Side-chain substitutions in an antibody Fv against a carboxypeptidase regulatory-like domain-containing protein

The target is a carboxypeptidase regulatory-like domain-containing protein from Methylococcaceae.

Target sequence: MKTQFQIILLIVTFLSGNAAFAESTALQPQAQGDITFVSGGVGLDEVDAIHSLKPNYNLHLLFAISSGKYLSDIEVAIFDKKGNGYLQAVSLGPFMLVNLKPGSYYVKAQLDGKAIKKKVTVTGHKATSVSFIWPHE

Starting Fv: VH: QVQLVQSGAELKKPGSSVKVSCKASGYDFDQSFHNWVKQAPGQGLEWIGRIYARIELAHYNQDFKDKATLTVDKSTNTAYMELSSLRSEDTAVYYCARSILFTPSDWGQGTLVTVSS VL: DIQMTQSPSTLSASVGDRVTITCKASENIDDDLSWYQQKPGKAPKLLIYGADYLETGVPSRFSGSGSGTDFTLTISSLQPDDFATYYCGQQYGRVYTFGQGTKVEVK

Here is the predicted structure of the unmutated complex.
């Protein structure tokens, strides 16, 4: 009589392991060389995850149109004045968080081929926040 | 060292399709953009589109959106371009090229596709 | 689409000459311009990116300049290996486009 009750409980608990799948690749930190980054913010739970991750990154990028609509699938490149490349990726949501060595960089973001390029300065202490705002899609 | 090795020349009949491969080595394929470029005989260069391998996000020249389909196989580090409904004006050398800072930088050797009756 | 117009279409030159090729964009492309060299039966080779950055391994006799709409490739002293066709390309617009090419041939 004793062994039957424990087997039923274990089967139900094991099948509820969906938490690992909820932490999708879109919100996991990635690397290119020495550069770490993460992107996301599609939906409320991803926005919360992005906010919790912000302290680990010294460059915070936002992508939107002038109406305030947030954008995803933005092609991003980060390079310096000498043309050295540091990051080449696609942002999977309206937020991209990047960790760079302190210095001066260019960040180029493309919405469906339309580019905006901004010079940014990254410091060792305070995060730099930059918005990329297109007039329309 | 960066290498892009393309599949061999193809001789095709009008109305058929062809799939050109581009096998990459020496860089992070998943976090790279791959372009495809057409060069018709005696002509200049015409950009077809690009694909970002990690999420398979493709962008096309509007002139090719009904002609070309870009795909990848991440397990083999290979980019593909399929051309459908082939016509004589599709006769060209087709190049793959990976981007650095959005610039097509490292190029494959090219694949001649000949379409003739 | 952004149209790229190269001048001249063909250029005859001798070894040692200073060669200048121009490329004009139909609208502002900032500095999102590249220069390529192509020899018969070969893939294009990137020489210059971002209008004026020399690609690794490219001889220093090649240089690029310009921004906005007007761009120049210069070969300071032409060498035998430099007889080829040259293309400009832009990566600013939705559709990447190239100039029609400039053939540099033996005088």
């Amino acid at each position: 009589m004793k062994t039957q009750f424990q087997i039923i409980l274990l089967i139900v608990t094991f099948l509820s392991g969906n938490a690992a799948f909820a932490e999708s690749t879109a919100l996991q930190p990635q690397a290119q060389g020495d550069i770490t980054f993460v992107s996301g913010g599609v939906g409320l739970d991803e926005v919360d995850a992005i906010h919790s991750l912000k302290p680990n990154y010294n460059l915070h990028l936002l992508f939107a149109i002038s109406s305030g609509k947030y954008l995803s699938d933005i092609e991003v490149a980060i390079f310096d004045k000498k043309g050295n490349g540091y990051l080449q990726a696609v942002s999977l949501g309206p937020f991209m968080l990047v960790n760079l060595k302190p210095g001066s960089y260019y960040v180029k973001a493309q919405l469906d081929g339309k580019a905006i390029k901004k010079k940014v300065t990254v410091t060792g202490h305070k995060a730099t926040s930059v918005s990329f705002i297109w007039p329309h899609e | 060292q960066v290498q892009l090795v393309q599949s061999g020349a193809e001789l095709k009949k009008p109305g058929s399709s062809v799939k050109v491969s581009c096998k990459a080595s020496g860089y992070d394929f998943d976090q790279s953009f791959h372009n495809w470029v057409k060069q018709a005989p005696g002509q200049g260069l015409e950009w077809i589109g690009r694909i970002y391998a990690r999420i398979e996000l493709a962008h096309y020249n509007q002139d090719f959106k009904d002609k070309a389909t870009l795909t990848v196989d991440k397990s083999t580090n290979t980019a593909y371009m399929e051309l459908s409904s082939l016509r004589s004006e599709d006769t060209a050398v087709y190049y793959c090229a990976r981007s650095i800072l959005f610039t097509p930088s490292d190029w494959g050797q090219g694949t001649l596709v000949t379409v003739s009756s | 689409d952004i149209q790229m117009t190269q001048s001249p279409s063909t250029l005859s030159a001798s070894v040692g000459d200073r060669v200048t090729i121009t490329c004009k964009a139909s609208e502002n492309i900032d500095d999102d311009l590249s220069w390529y060299q192509q020899k018969p039966g070969k893939a294009p080779k990137l020489l210059i990116y971002g209008a004026d950055y020399l690609e690794t391994g490219v001889p220093s006799r090649f240089s690029g300049s310009g921004s906005g709409t007007d761009f120049t490739l210069t070969i300071s002293s032409l060498q035998p290996d430099d007889f080829a066709t040259y293309y400009c390309g832009q990566q600013y617009g939705r559709v990447y486009t190239f100039g029609q090419g400039t053939k540099v041939e033996v005088k």

All structures and binding effects described here are computed, and would have to be confirmed by experiment.

The first variant has threonine in place of H:Asp30, tryptophan in place of H:Ile100 and lysine in place of L:Tyr92 (H: and L: mark the heavy and light chains, target residues have no prefix, and each chain is numbered sequentially). Predicted affinity turns out higher than for the starting design. In CDR-H3, the isoleucine only grazes Gln88, whereas the tryptophan lies against Gly85, Leu87 and Gln88. Position H:30 makes no stable contact in either form, and L:92 remains marginal. Elsewhere, H:Tyr52 gains a hydrogen bond to the Val90 backbone and H:Gln31 loses one to the Ala31 backbone. The broad indole ring is a plausible source of the gain, although its effect is not isolated. All three substitutions pass into the running best.

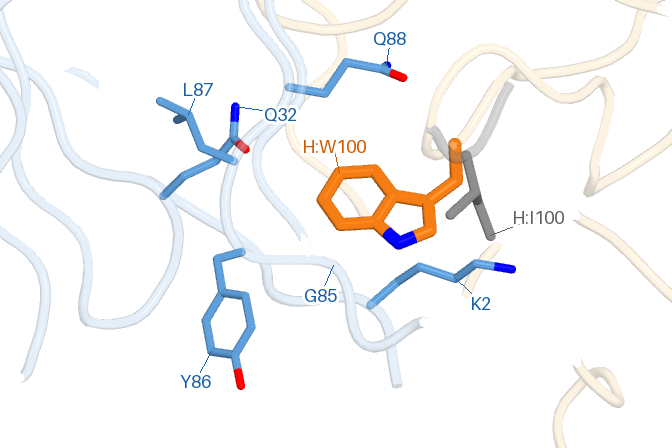
Tryptophan in place of H:Ile100 near Gly85, Tyr86, Leu87 and Gln88, with the old side chain gray, the new one orange and target residues blue. Throughout, dashed lines are the polar contacts of just the one model drawn; the text follows the consensus of the predictions, so the two can differ.

With leucine in place of H:Glu56, the modelled hold of the binder on the target tightens. Neither residue makes steady contact with the target from this CDR-H2 position, and a few packing contacts elsewhere are lost, so the contacts do not explain the gain. The leucine is kept.

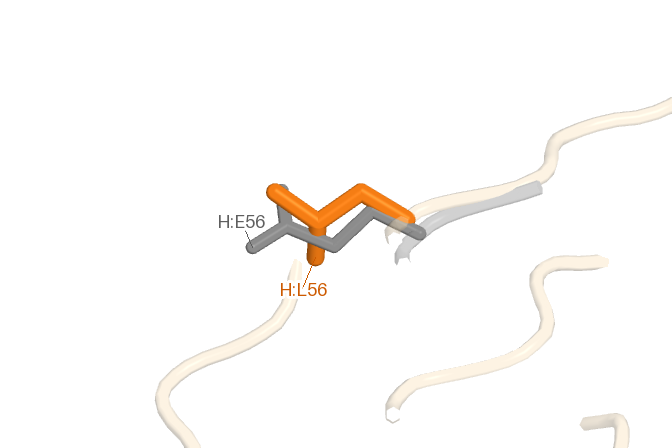
Leucine in place of H:Glu56, with no target residue near enough to be drawn.

Glutamate in place of H:Leu101, tyrosine in place of H:Phe102 and phenylalanine in place of L:Tyr53 together seem to hurt predicted binding severely. In the running best, H:Leu101 rests on Gly85, H:Phe102 sits among Glu75, Ala77, Lys108 and Gln110, and L:Tyr53 covers the loop from Lys81 to Gly83. The variant cannot be placed reliably on the target, so its contacts are unknown. Burying a charge at H:101 may be costly, but the three effects cannot be separated, and none of the substitutions is kept.

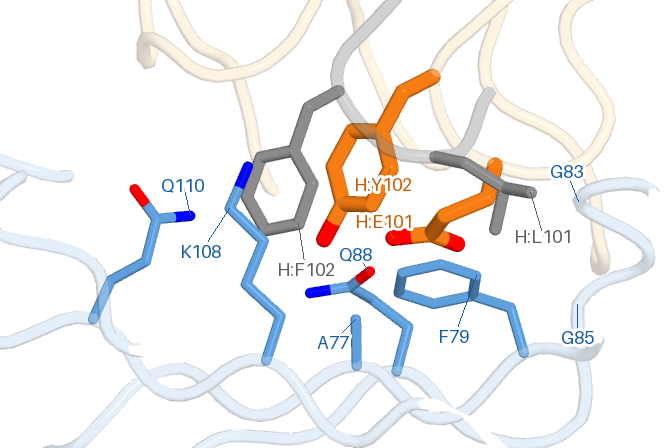
Glutamate in place of H:Leu101 and tyrosine in place of H:Phe102, near Ala77, Phe79, Gly85, Gln88 and Lys108.

Proline in place of H:Leu101, compared with the running best, is predicted to reduce affinity sharply. The backbone hydrogen bond to Gln88 survives, but the side chain now meets Ala77 instead of Gly85. Proline probably lacks the reach of leucine and may also constrain CDR-H3 unfavorably. The leucine stays.

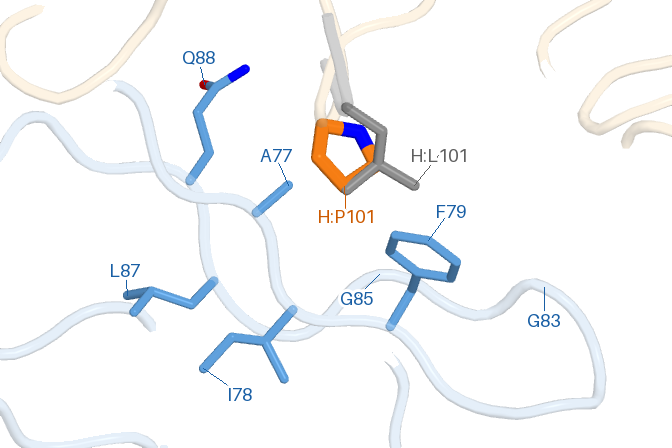
Proline in place of H:Leu101, near Ala77, Phe79, Gly85 and Gln88.

Computed affinity with proline in place of H:Ala53 turns out higher. This CDR-H2 position has no lasting target contact before or after, although H:Gln31 gains a hydrogen bond to Gln32 and a contact with Phe37. The benefit may be indirect, perhaps through a stiffer loop beside H:Tyr52. The proline joins the running best.

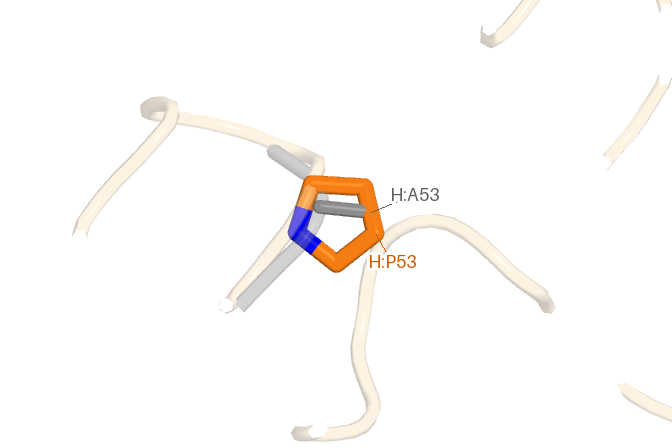
Proline in place of H:Ala53, with no target residue close enough to appear.

With histidine in place of L:Tyr53, the predicted hold on the target is essentially unchanged. Both rings lie against Lys82 and Gly83 from CDR-L2, and the hydrogen bond shifts from the backbone of Lys81 to that of Lys82. One polar ring appears to serve as well as the other, and the running best keeps tyrosine.

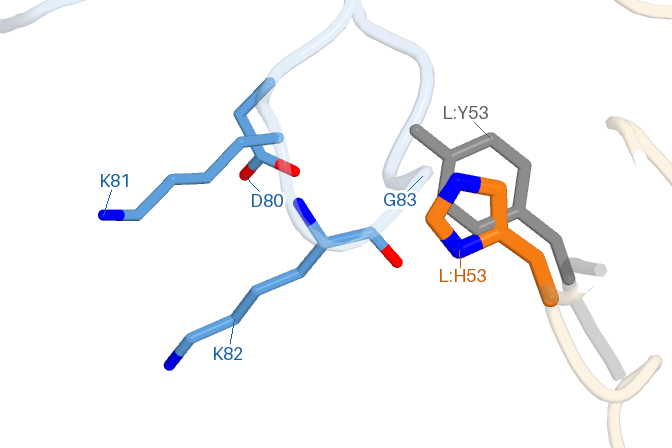
Histidine in place of L:Tyr53, beside Asp80, Lys81, Lys82 and Gly83.

Serine in place of H:Asp28, methionine in place of H:Phe33 and leucine in place of H:Arg54 seem to hurt modelled binding. Position H:28 loses only a faint contact with Ala31. The phenylalanine in CDR-H1 presses against Glu75 and Val90, whereas methionine merely brushes Glu75 and Gln88. At H:54, leucine retains contact with Leu92 but gives up the arginine's hydrogen bonds to Gln30 and the Thr25 backbone. Either of these larger losses could contribute, and the variant is set aside.

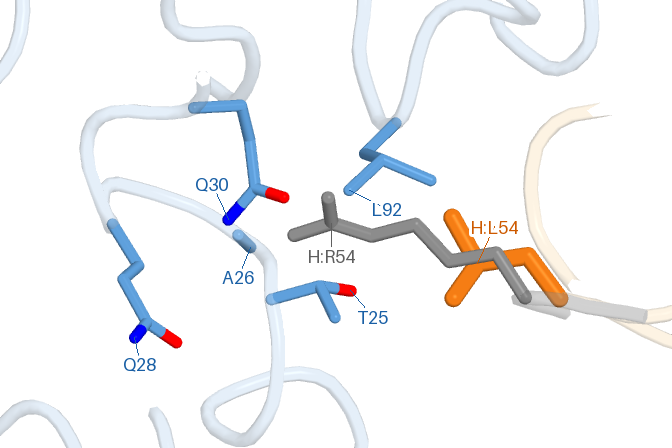
Leucine in place of H:Arg54, near Thr25, Gln30 and Leu92.

Histidine in place of H:Leu57 is predicted to reduce affinity greatly relative to the running best. The leucine, in CDR-H2, makes only glancing contact with Asp73 and Val90, and histidine makes none that persists. So small a change in contacts does not account for so large a penalty. The leucine is retained.

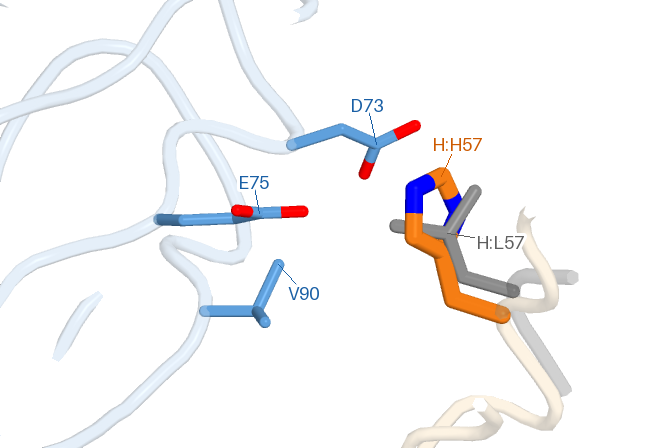
Histidine in place of H:Leu57, near Asp73, Glu75 and Val90.

With valine in place of H:Asp28, leucine in place of H:Arg54 and asparagine in place of H:Ser99, predicted affinity turns out higher. The valine, like the aspartate, just reaches Ala31. H:Leu54 again forgoes the arginine's hydrogen bonds, but here lies against Thr25 as well as Leu92. Position H:99 exchanges a backbone hydrogen bond to Gln88 for a slight contact with Glu75. These contacts single out no cause, and all three substitutions are carried forward. Since H:Leu54 is compatible with a gain, the earlier loss in its presence more likely arose from replacing H:Phe33.

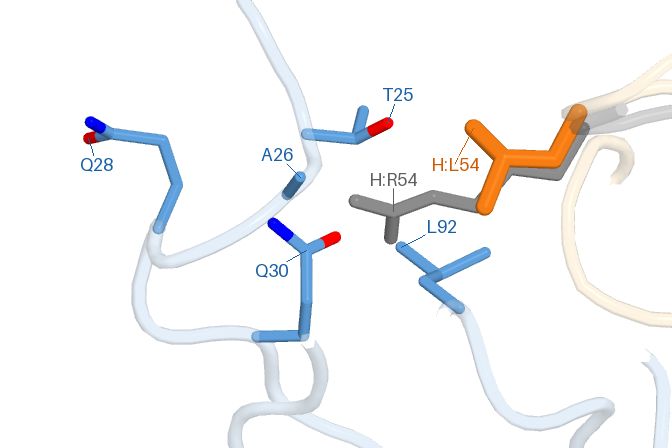
Leucine in place of H:Arg54, shown with Thr25, Ala26, Gln28, Gln30 and Leu92.

With glycine in place of H:Leu101, leucine in place of H:Phe102 and asparagine in place of L:Asp31, the computed hold on the target loosens markedly. Both CDR-H3 residues keep their backbone hydrogen bonds to Gln88, but glycine loses Gly85, and leucine misses the Val76 and Gln110 contacts of the aromatic ring. The neutral asparagine cannot maintain the salt bridge to Lys117. The backbone bonds thus appear insufficient without the surrounding side-chain contacts, as with proline at H:101. The variant is dropped.

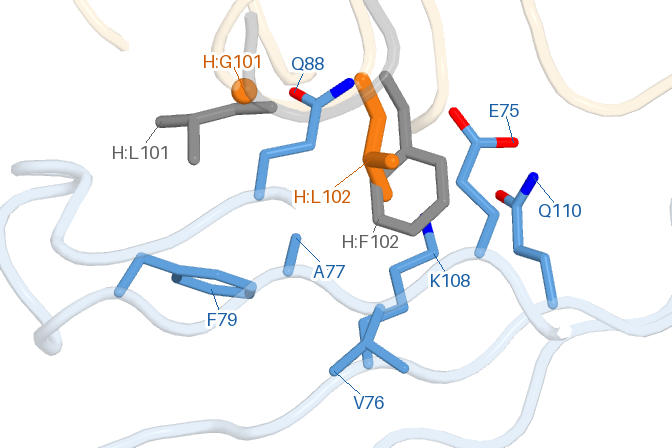
Glycine in place of H:Leu101 and leucine in place of H:Phe102, near Glu75, Val76, Ala77, Gln88, Lys108 and Gln110.

Tyrosine in place of H:Leu54 seems not to matter for predicted binding. The ring keeps the contact with Leu92 and trades Thr25 for Gln30, which suggests that this site accepts different bulky side chains that reach Leu92. Leucine remains in the running best.

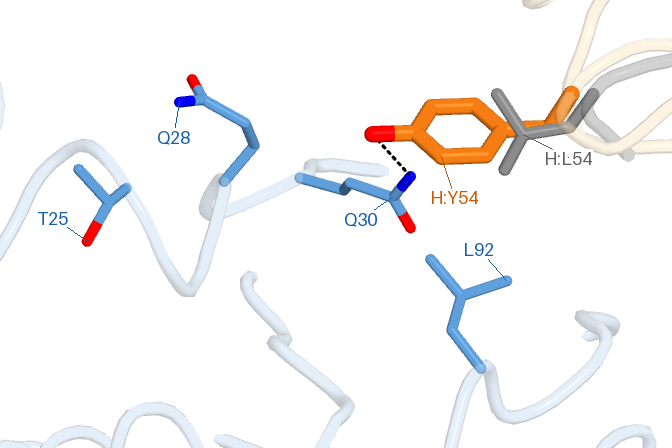
Tyrosine in place of H:Leu54, near Thr25, Gln28, Gln30 and Leu92.

Threonine in place of L:Tyr53, compared with the running best, is predicted to roughly preserve affinity. The shorter side chain only skims Lys82 and Gly83, against which the tyrosine rests, and the salt bridge from L:Asp31 to Lys117 also disappears. Neither interaction therefore seems to contribute much. The substitution is not adopted.

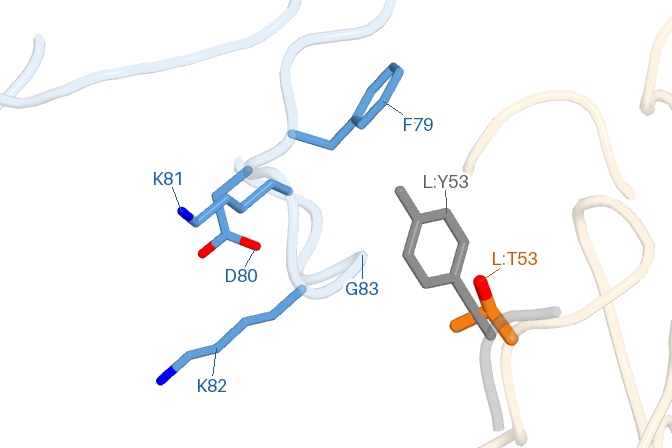
Threonine in place of L:Tyr53, beside the target segment from Phe79 to Gly83.

Modelled affinity with tyrosine in place of H:Arg50 turns out lower. The arginine in CDR-H2 forms a salt bridge with Glu75, whereas tyrosine finds no stable partner. Because H:Phe33 and H:Phe102 also lie against Glu75, its carboxylate may be partly shielded from water and benefit from a nearby positive charge. The arginine stays.

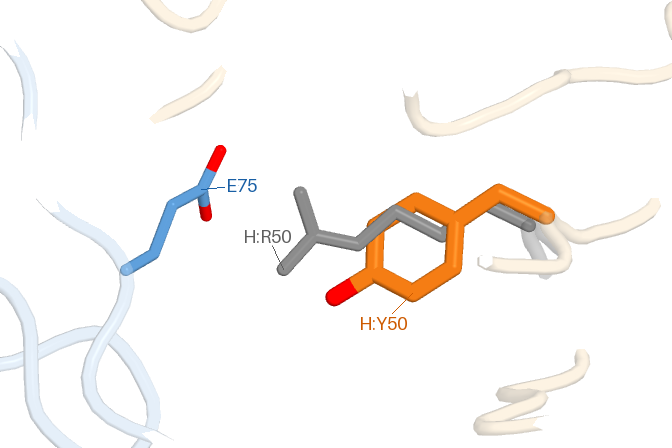
Tyrosine in place of H:Arg50, near Glu75.

With phenylalanine in place of H:Tyr52, serine in place of H:Leu57 and glutamate in place of L:Lys92, the predicted hold loosens greatly. Phenylalanine still meets Val90 but has no hydroxyl to bond with its backbone. Serine loses the leucine's light contacts, and L:92 stays peripheral despite the reversed charge. Neighboring contacts also shift: H:Phe33 leaves Val90 and H:Leu54 leaves Thr25, while H:Gln31 and H:Ser32 form hydrogen bonds to Gln88. The missing hydroxyl cannot take sole blame, particularly as replacing H:Leu57 alone is already costly. None of the three is kept.

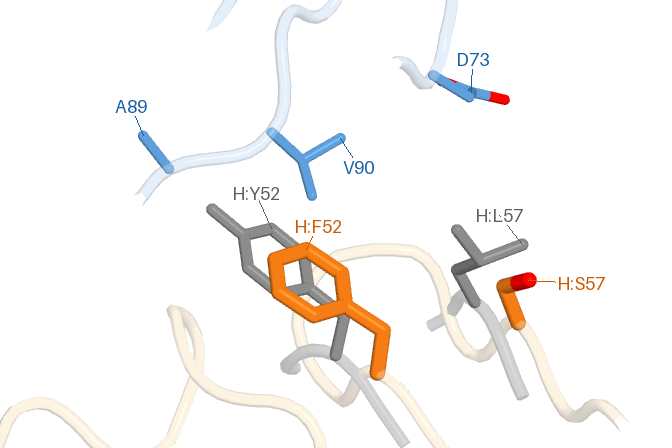
Phenylalanine in place of H:Tyr52 and serine in place of H:Leu57, near Asp73, Ala89 and Val90.

Tyrosine in place of H:Phe102, serine in place of L:Tyr49 and asparagine in place of L:Tyr53 together seem to make little difference to computed binding. H:Tyr102 preserves most of the phenylalanine's packing and adds hydrogen bonds to the backbones of Glu75, Ala77 and Lys108. Framework position L:49 loses its packing and hydrogen bond at Gly83, L:53 disengages from the same loop, and the salt bridge to Lys117 lapses. Gains and losses may cancel, or each may be small. The running best is unchanged, but the tolerance of H:Tyr102 here points toward H:Glu101 as the problem in the earlier variant containing both.

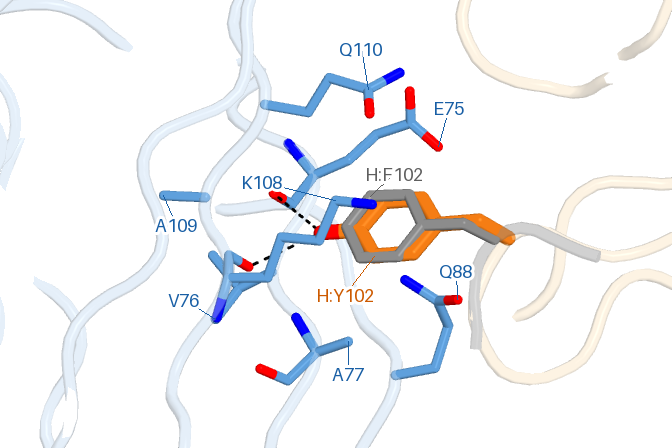
Tyrosine in place of H:Phe102, among Glu75, Ala77, Gln88, Lys108 and Gln110.

Serine in place of H:Phe33, aspartate in place of H:Tyr52 and lysine in place of L:Asp32 are predicted to reduce affinity drastically. No dependable model of this complex emerges, so only the old contacts offer guidance. The variant removes both aromatic rings that rest on Val90 and puts a positive charge where aspartate pairs with Lys108. Lost packing and charge repulsion are both plausible causes, and the variant is discarded.

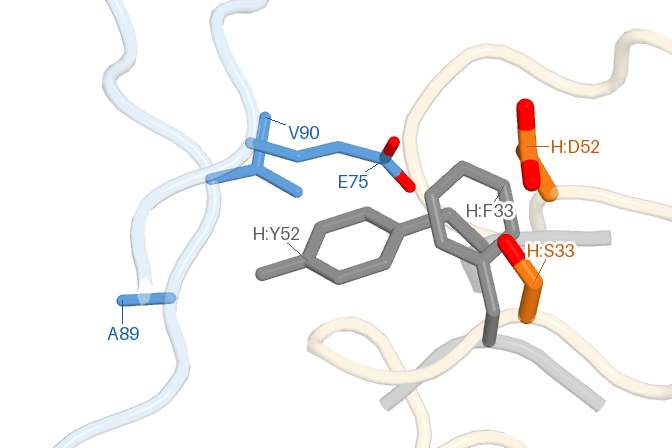
Serine in place of H:Phe33 and aspartate in place of H:Tyr52, near Glu75, Ala89 and Val90.

With tryptophan in place of H:Tyr52 and serine in place of both L:Asp31 and L:Arg94, expected affinity turns out much lower. Tryptophan covers Ala89 and Val90 but lacks the tyrosine's hydrogen bond, while the serines lose the salt bridges to Lys117 and Asp112, respectively. H:Phe33 again leaves Val90, and H:Phe102 loses its backbone bond to Gln88. The larger ring may disturb the seating of the heavy chain, though this cannot be separated from the loss of the charges. These substitutions are not retained.

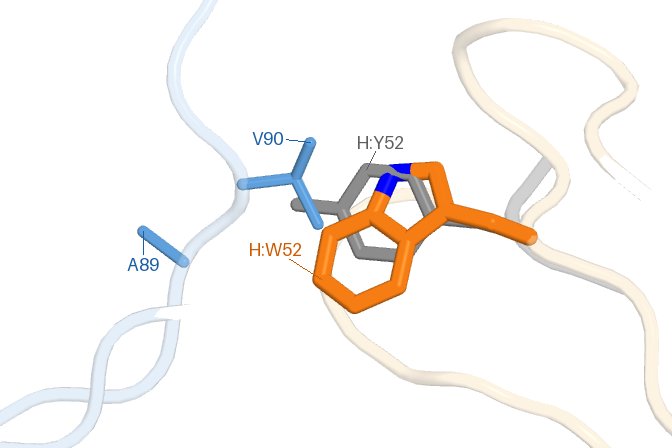
Tryptophan in place of H:Tyr52, beside Ala89 and Val90.

The best design overall carries H:Val28, H:Thr30, H:Pro53, H:Leu54, H:Leu56, H:Asn99, H:Trp100 and L:Lys92. It is predicted to bind far better than the starting Fv, and its interface is modelled with confidence.

Final Fv: VH: QVQLVQSGAELKKPGSSVKVSCKASGYVFTQSFHNWVKQAPGQGLEWIGRIYPLILLAHYNQDFKDKATLTVDKSTNTAYMELSSLRSEDTAVYYCARNWLFTPSDWGQGTLVTVSS VL: DIQMTQSPSTLSASVGDRVTITCKASENIDDDLSWYQQKPGKAPKLLIYGADYLETGVPSRFSGSGSGTDFTLTISSLQPDDFATYYCGQQKGRVYTFGQGTKVEVK

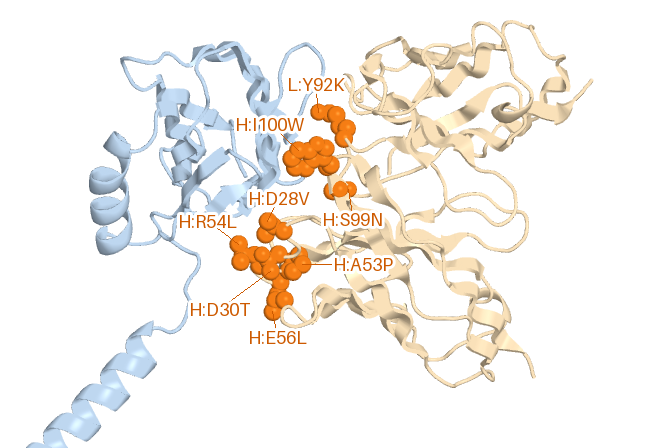
The final complex, with the target pale blue, the binder pale orange and the side chains that differ from the start as orange spheres.

The predictions favor an interface carried mainly by the heavy chain, with large hydrophobic residues in CDR-H3. These are tryptophan at H:100 along Gly85 to Gln88, leucine at H:101 against Gly85, and an aromatic ring at H:102 among Glu75, Ala77, Lys108 and Gln110, supported by backbone hydrogen bonds to Gln88. Around Glu75 and Val90 they favor arginine at H:50 and, on the evidence of combined substitutions, phenylalanine at H:33 and a hydrogen-bonding tyrosine at H:52. Proline at H:53 and leucine at H:56 and H:57 are also preferred, despite little or no direct contact.

There is more latitude at H:54, where leucine and tyrosine are comparable, and at L:53, which accepts histidine or threonine. The salt bridge to Lys117 appears dispensable, while those from L:Asp32 to Lys108 and from L:Arg94 to Asp112 are prudent to keep, although neither is tested alone. The predictions argue against shortening or charging H:101, removing the rings beside Val90, placing polar residues at H:57, and leaving Glu75 without its positive partner.